Fitting an antibody Fv to a phage gp6-like head-tail connector protein

This site posed a mixed chemical problem: an acidic stretch, exposed arginines and a greasy, glycine-rich tail lay close together. A binder had to cover nonpolar side chains while offering partners to charges and bare backbone.

The target was a phage gp6-like head-tail connector protein: MITLTDIKQHLRLDLNPDSETDPELQRMLDAAMDHVSQYLNRPVPWTDESSSEDVFPASVQAAVLLIVGDLYENREGATNGSVITANPTVERLLHMYRVGLGV

The starting Fv was: VH: QVQLQQSGAELVKPGASVKISCKASGVTSDRYFINWVKQRPGKGLEWIGQIYVLSGTTNYNGKFKGKATLTADKSSSTAYMQLSSLSSEDSAVYFCARKVFLEDPPYKVYWGQGTSVTVSS VL: DIQMTQTTSSLSASLGDRVTISCRASQDVGNYLNWYQQKPDGTVKLLIYYADKLESGVPSRFSGSGSGTDYSLTISNLEQEDIATYFCQQNDELPPTFGGGTKLEIK

In silico complex, binder last:
């Protein structure tokens, strides 16, 4: 699972707890996880039902971090978030795990 | 083995609401989506939406916004779909369905048995 | 929404025949194309995913082909249990949409 420490390291921020920014970073992480989950049509992480093990591939984790970085850079631009459809690097990282949308 | 058991057939009056259940068994976690699909006789299949059982996050076909409301109770592994302001166009069989993820093949799809809703004047 | 078209609504064939069911999408769906089987009792089963990948437990006489906007399901050596309605479905973008179905009967 990706932690706020992982996010702060990715963004090169102070690792100490910060009661003002940590909730905002958590919301960005939640949004990124939700976006990746919708794109893949999988819970993220997902359970491999043959082994009962959780699966969270490194490429999927990298995609989540890239999306958080984008949200962080554009944290005042809500319109940008609603218009941004695809990042080619994010899509390359996710493509092999995409199972198609819905059922 | 994953199974989806749906509630029984419903006969309802126009303007009323109905709530259909879909109980998942054989699940190993609450981290899964339940999809809902409508089938009217001779009209094929329409995807209504999906719900992530763990969080309750929903995604709707715009055609069904305001008509269908998806909820879930993760403690009982049961998803629900409420249909409001019923009319004859809502008479259909409604299915729930779920992907189960594997290494190879990457997933299987399990469907419930369907719930018939008949709206009679 | 992406429209999925199955121009043949019903099809009759003999046991042992090879049949092909066509499906056209209104735009390129990137091989995000499934085939579903619905038996007369109403039960629904995934046969083919990602245009040509066979789901586990599905007999090898079923196969999928196509790309872009044009896709096909082929059933070789038709058996009695293959009496069903077959739906294509795109799952490239939301909402996932289905073809109108092709009802297969054995004469």
């Amino acid at each position: 699972m990706i932690t706020l420490t992982d996010i702060k390291q990715h963004l090169r921020l102070d690792l100490n707890p910060d009661s003002e920014t940590d909730p905002e970073l958590q919301r960005m992480l939640d949004a990124a996880m939700d976006h990746v989950s919708q794109y893949l049509n999988r819970p993220v992480p997902w359970t491999d039902e043959s082994s009962s093990e959780d699966v969270f591939p490194a490429s999927v984790q990298a995609a989540v971090l890239l999306i958080v970085g984008d949200l962080y850079e554009n944290r005042e631009g809500a319109t940008n978030g609603s218009v941004i459809t695809a990042n080619p690097t994010v899509e390359r990282l996710l493509h092999m795990y995409r199972v198609g949308l819905g059922v | 083995q994953v199974q989806l058991q749906q509630s029984g057939a419903e006969l309802v009056k126009p303007g009323a609401s109905v709530k259909i259940s879909c109980k998942a068994s054989g699940v190993t976690s609450d981290r899964y989506f339940i999809n809902w699909v409508k089938q009217r006789p001779g009209k094929g299949l329409e995807w209504i939406g999906q719900i992530y059982v763990l969080s309750g996050t929903t995604n709707y076909n715009g055609k069904f916004k305001g008509k269908a409301t998806l909820t879930a109770d993760k403690s009982s592994s049961t998803a629900y779909m409420q249909l409001s302001s019923l009319s004859s166009e809502d008479s259909a069989v409604y299915f729930c369905a779920r992907k189960v993820f594997l290494e190879d093949p990457p997933y299987k799809v399990y469907w419930g048995q369907g719930t018939s809703v008949t709206v009679s004047s | 929404d992406i429209q999925m078209t199955q121009t043949t609504s019903s099809l009759s064939a003999s046991l042992g025949d090879r049949v092909t069911i066509s499906c056209r999408a209104s735009q390129d769906v990137g091989n995000y194309l499934n085939w579903y089987q619905q038996k007369p009792d109403g039960t629904v089963k995934l046969l083919i995913y990602y245009a040509d990948k066979l789901e586990s437990g599905v007999p090898s006489r079923f196969s999928g082909s196509g790309s872009g906007t044009d896709y096909s399901l082929t059933i070789s050596n038709l058996e009695q249990e293959d009496i069903a309605t077959y739906f294509c479905q795109q799952n490239d973008e939301l909402p996932p949409t289905f073809g109108g179905g092709t009802k297969l009967e054995i004469k």

Numbering runs sequentially along each chain, and residues without a heavy-chain or light-chain label belong to the target. All structures and binding changes here were predicted, not measured.

When heavy-chain Phe101Ile and Leu102Met and light-chain Asp92Gly were introduced, the predicted complex was weaker. Heavy-chain Phe101 had lain against Arg42, Pro43, Trp46 and Val99, and isoleucine lost Pro43 and Trp46. The methionine made only glancing contacts, and the glycine gave up a salt bridge and backbone hydrogen bond to Arg98. Any of these losses could have mattered.

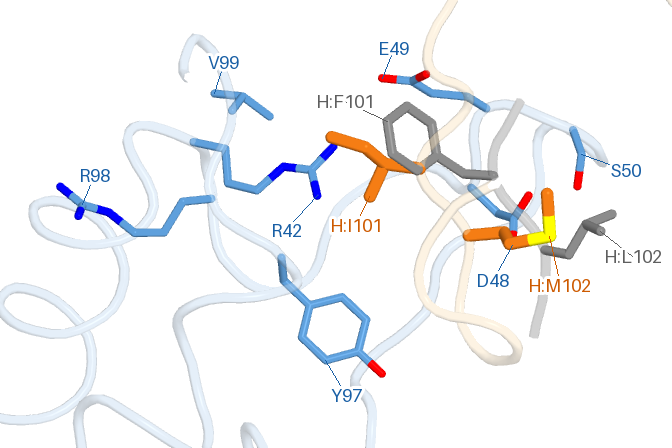
Heavy-chain Phe101Ile and Leu102Met near Arg42, Glu49 and Val99, with the old binder overlaid on the new pose, old side chains gray, new ones orange and target residues blue. Dashes in these pictures mark polar contacts in a single prediction; the description keeps to bonds found in a majority of the models.

Applied to the starting design, heavy-chain Thr57Leu and Glu103Gly with light-chain Gln89Lys were predicted to benefit binding. Heavy-chain Glu103 had sat near Asp48, so glycine probably relieved charge repulsion. The lysine kept the glutamine's hydrogen bond to the Val103 backbone and added one to Leu101, while the leucine only brushed Asp34 and Gln38. This became the best design so far.

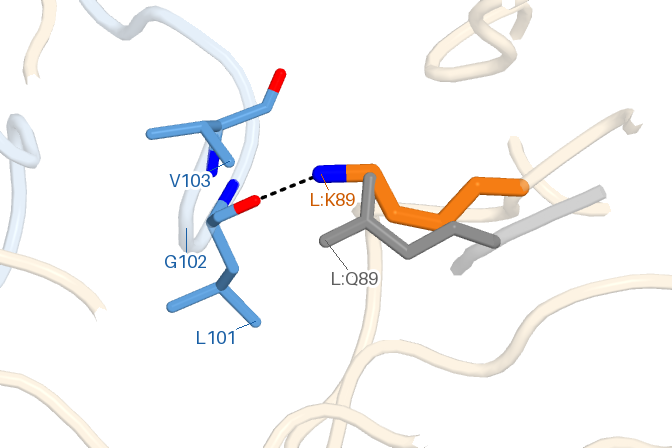
Light-chain Gln89Lys beside Leu101, Gly102 and Val103.

Next came heavy-chain Tyr52Leu, Leu57Phe and Asn59Asp, and predicted affinity worsened sharply. Heavy-chain Tyr52 had rested against Pro43, while the other two positions contributed little contact. Losing an aromatic face against proline may have hurt, but the mutant could not be placed reliably enough to tell.

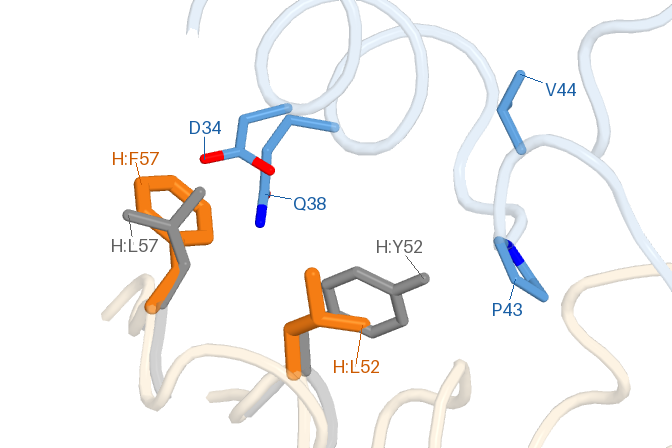
Heavy-chain Tyr52Leu and Leu57Phe overlaid on the earlier pose, near Asp34, Gln38 and Pro43.

The mutant with heavy-chain Phe33Lys, Asn35Phe and Gly103His was badly impaired in predicted binding. The original phenylalanine had covered Arg42 and Pro43, and the asparagine had met Gly102 and Val103. Now the Fv sat differently, with the lysine pairing with Glu20 and Glu24 and the histidine reaching Arg12 and Leu13. Those new contacts evidently did not make up for the old arrangement.

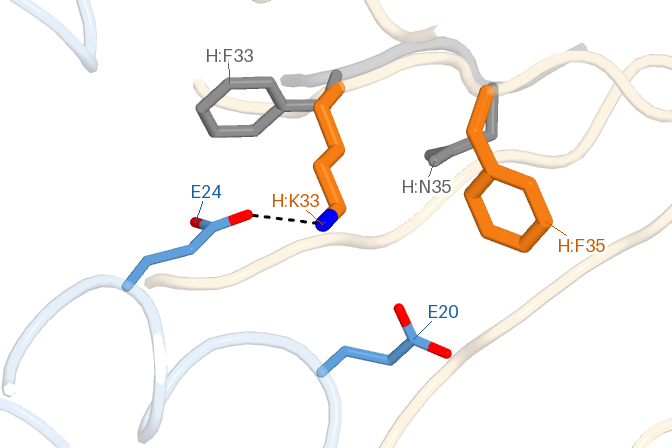
Heavy-chain Phe33Lys and Asn35Phe near Glu20 and Glu24, with the old binder overlaid on the new pose.

With heavy-chain Gln50Asn and light-chain Asn34Phe and Pro96Gln, computed affinity came out far behind the best design so far. Light-chain Asn34 had hydrogen-bonded to the Val103 backbone, which a phenylalanine side chain cannot do, and the proline had touched Leu101. All three positions bordered the target's tail, so disruption there seemed plausible, though no dependable pose emerged.

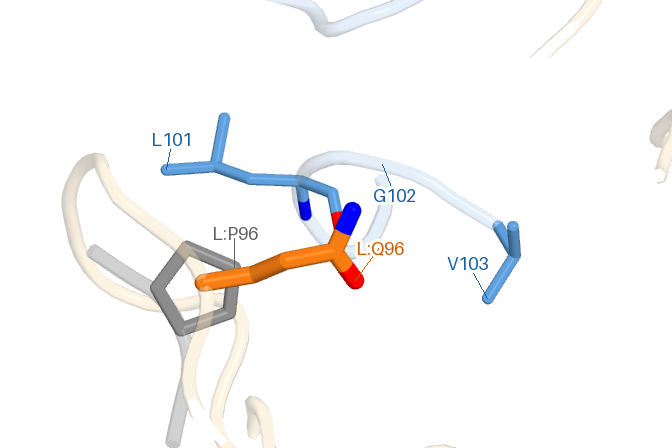
Light-chain Pro96Gln with Leu101, Gly102 and Val103.

When heavy-chain Phe33Leu, Asn35Thr and Leu102Phe went in, the modelled complex was much weaker. The old side chains had contacted Arg42 and Pro43, the tail's tip, and Glu49, respectively. The mutant's placement was too uncertain to show which change was responsible.

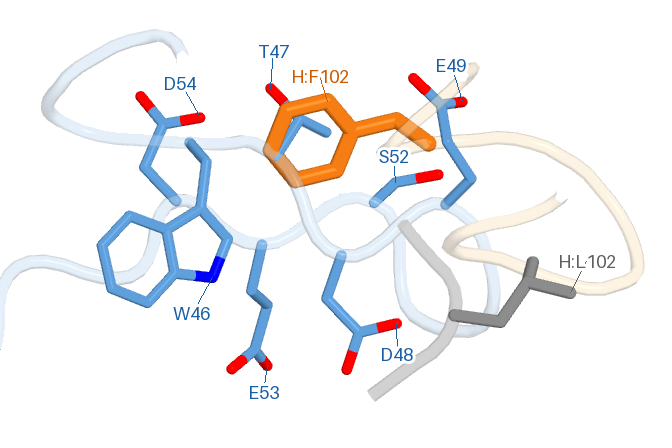
Heavy-chain Leu102Phe overlaid on the earlier pose, near Trp46, Asp48 and Glu49.

Heavy-chain Phe101Leu and Pro105Glu with light-chain Asn91Asp were predicted to be strongly detrimental. This removed the ring lying against Arg42, Trp46 and Val99, and introduced a charge where the asparagine had nestled against Gly100 and Leu101. Burying a carboxylate is generally costly, but without a trustworthy pose that remained a guess.

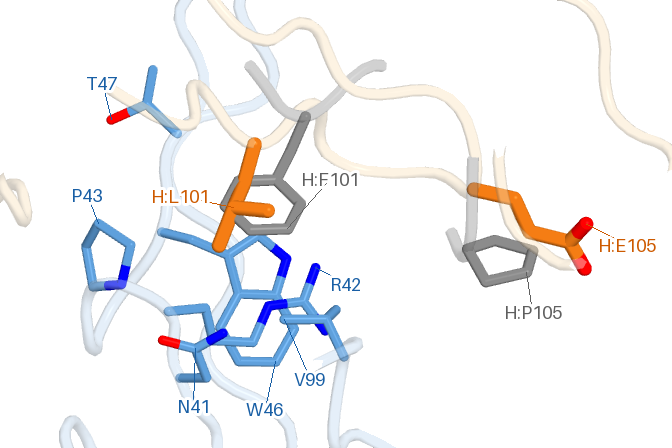
Heavy-chain Phe101Leu and Pro105Glu with Arg42, Trp46 and Val99.

After heavy-chain Tyr52Asn, Arg98Gly and Pro105Gly, expected affinity dropped steeply. The asparagine only grazed Ser37 and lost the tyrosine's contact with Pro43, and heavy-chain Lys99 came off Val99. The arginine and proline had made little contact, but replacing both with glycine may have loosened their loop.

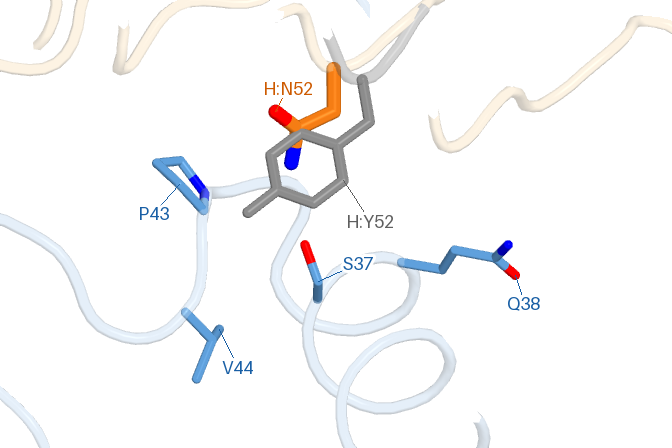
Heavy-chain Tyr52Asn near Ser37, Gln38 and Pro43.

For heavy-chain Pro105Phe with light-chain Asp92Glu, predicted binding improved. The proline had merely skimmed Arg42, whereas phenylalanine settled against Val99, a reasonable nonpolar match. Glutamate preserved the salt bridge to Arg98. Heavy-chain Gly103 also gained a backbone hydrogen bond to Trp46, although light-chain Lys89 lost its bond to Leu101. Both mutations were carried forward.

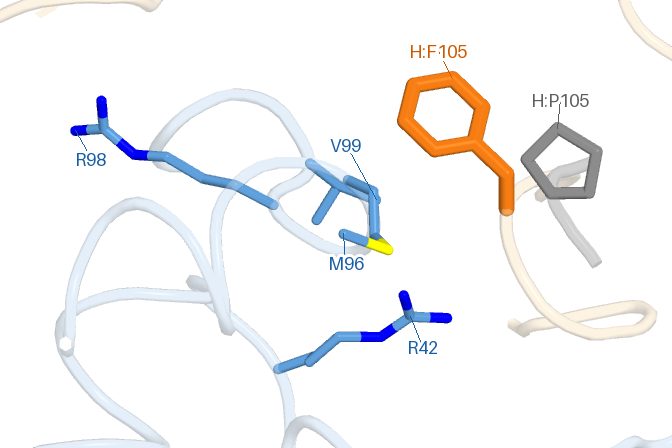
Heavy-chain Pro105Phe among Arg42, Met96, Arg98 and Val99.

The computed affinity of the mutant with heavy-chain Phe33Leu and Leu57Met and light-chain Asn34Leu fell far short of the best design so far. It gave up the ring over Arg42 and Pro43 and the amide that bonded to Val103, and altered the side chain touching Gln38. No convincing pose was found, so those losses were only suspects.

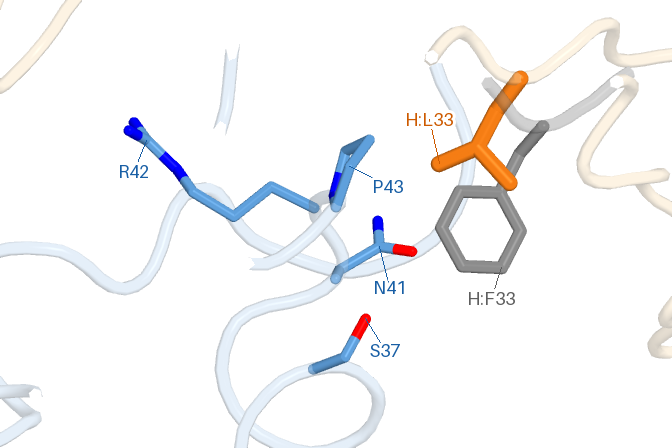
Heavy-chain Phe33Leu with Ser37, Asn41, Arg42 and Pro43.

When heavy-chain Leu57Thr and Asp104Pro and light-chain Pro96Ala were introduced, the predicted complex was tighter. The restored threonine still touched Gln38, and its hydroxyl let it hydrogen-bond to Asp34, which leucine could not. Proline lost the aspartate's contact with Tyr97 but kept the backbone hydrogen bond to Arg42, and may have stiffened the loop. Alanine made less contact with Leu101, while heavy-chain Phe33 and Tyr52 gained contact with the helix around Ser37. All three mutations were kept.

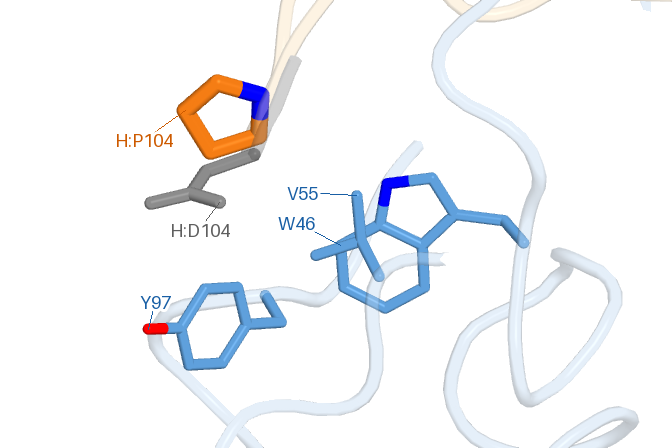
Heavy-chain Asp104Pro with Trp46, Val55 and Tyr97.

Applied to that design, heavy-chain Arg98Lys, Phe101His and Leu102Ile were predicted to harm binding severely. Histidine hydrogen-bonded to Arg42, touched Pro43 and kept Trp46, but lost Val99. The other two positions made little contact before or after. A polar ring may have suited this partly greasy pocket poorly, though the contacts hardly explained so large a drop.

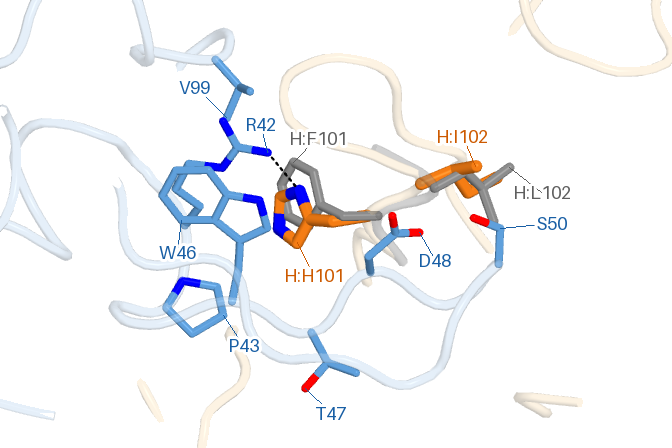
Heavy-chain Phe101His and Leu102Ile near Arg42, Trp46, Asp48 and Val99.

Heavy-chain Phe101Tyr was then combined with light-chain Tyr32Ile and Pro95Glu, and modelled affinity worsened greatly. The new tyrosine kept the ring contacts but lost the backbone hydrogen bond with Glu49. Isoleucine abandoned Val99 and Gly100, and the glutamate, like the proline, scarcely reached Leu101. Light-chain Asn34 also lost its bond to Val103, suggesting a disturbed hold on the tail.

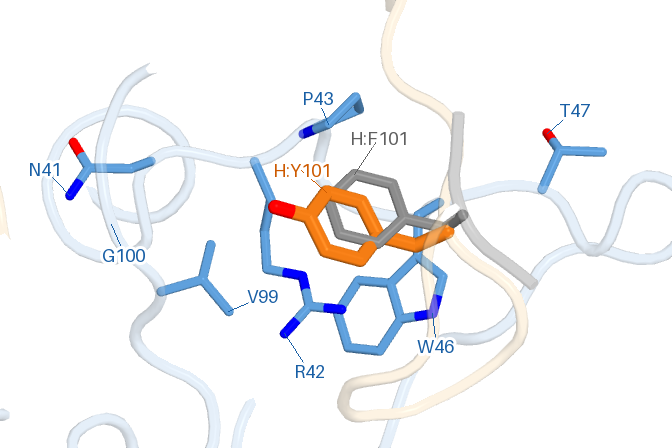
Heavy-chain Phe101Tyr among Arg42, Trp46, Val99 and Gly100.

The mutant carrying heavy-chain Arg31Tyr, Arg98Lys and Pro104Tyr was impaired in predicted binding. Heavy-chain Tyr31 lay against Met1, Val44 and Pro45, but sacrificed the arginine's salt bridge to Asp54 and hydrogen bond to the Pro45 backbone. Heavy-chain Tyr104 added contacts with Val55, Pro57 and Tyr97, and the lysine changed little. The extra packing apparently did not repay the lost polar interactions.

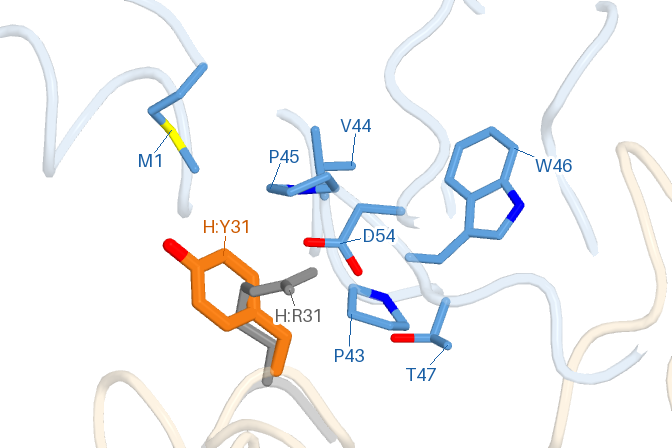
Heavy-chain Arg31Tyr near Met1, Val44, Pro45 and Asp54.

With heavy-chain Tyr52Phe, Asn59Tyr and Phe101Leu, predicted affinity came out far behind the best design so far. The new tyrosine hydrogen-bonded to Asp34 and Gln38, but the phenylalanine lost Ser37 and the leucine lost Val99. Heavy-chain Phe33 also left the helix, and heavy-chain Arg31 lost its salt bridge. Those scattered losses probably outweighed the local gain.

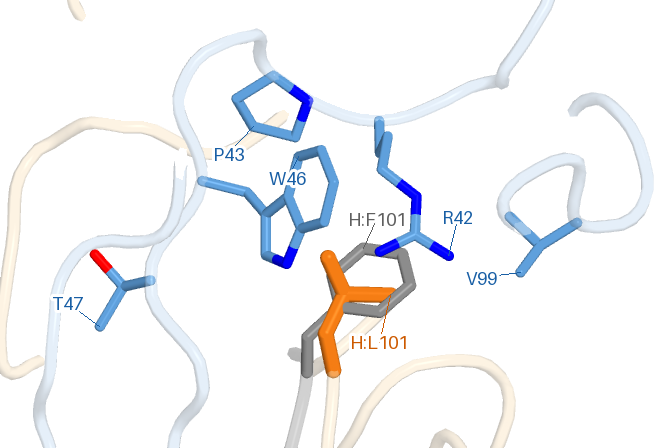
Heavy-chain Phe101Leu among Arg42, Pro43, Trp46 and Val99.

The best design overall carried heavy-chain Glu103Gly, Asp104Pro and Pro105Phe and light-chain Gln89Lys, Asp92Glu and Pro96Ala, with heavy-chain Thr57 back as it began. It was predicted to bind far better than the start, with a confidently modelled interface.

Its sequence was: VH: QVQLQQSGAELVKPGASVKISCKASGVTSDRYFINWVKQRPGKGLEWIGQIYVLSGTTNYNGKFKGKATLTADKSSSTAYMQLSSLSSEDSAVYFCARKVFLGPFPYKVYWGQGTSVTVSS VL: DIQMTQTTSSLSASLGDRVTISCRASQDVGNYLNWYQQKPDGTVKLLIYYADKLESGVPSRFSGSGSGTDYSLTISNLEQEDIATYFCKQNEELPATFGGGTKLEIK

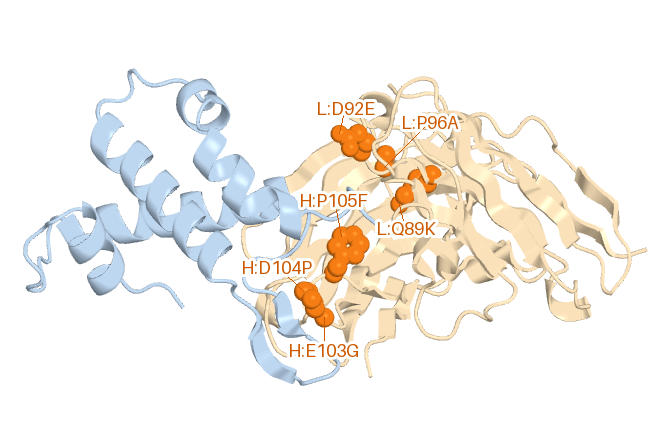
The final complex, with the target pale blue, the binder pale orange and side chains that differ from the start as orange spheres.

Since mutations always came in groups, no single one was proven decisive. Taken together, the predictions favored aromatic cover around Arg42 and Pro43: heavy-chain Phe33 and Tyr52 there, and heavy-chain Phe101 spanning Arg42, Trp46 and Val99. Every mutant that replaced one of these fared worse, even with another ring.

At the tail, they favored hydrogen-bond donors for the backbone, namely heavy-chain Lys99 and light-chain Asn34 and Tyr36. Light-chain Tyr32, Asn91 and Leu94 covered the stretch from Val99 to Leu101, with heavy-chain Asn35 and Trp111 at its tip.

Around the rim, they favored heavy-chain Arg31 opposite Asp54, small hydroxyl side chains at heavy-chain 55 and 57 for Asp34, and an acid at light-chain 92 near Arg98. The changes to avoid appeared to be an acid facing Asp48, bulky nonpolar replacements for the amides around the tail, and extra packing bought at the cost of a salt bridge.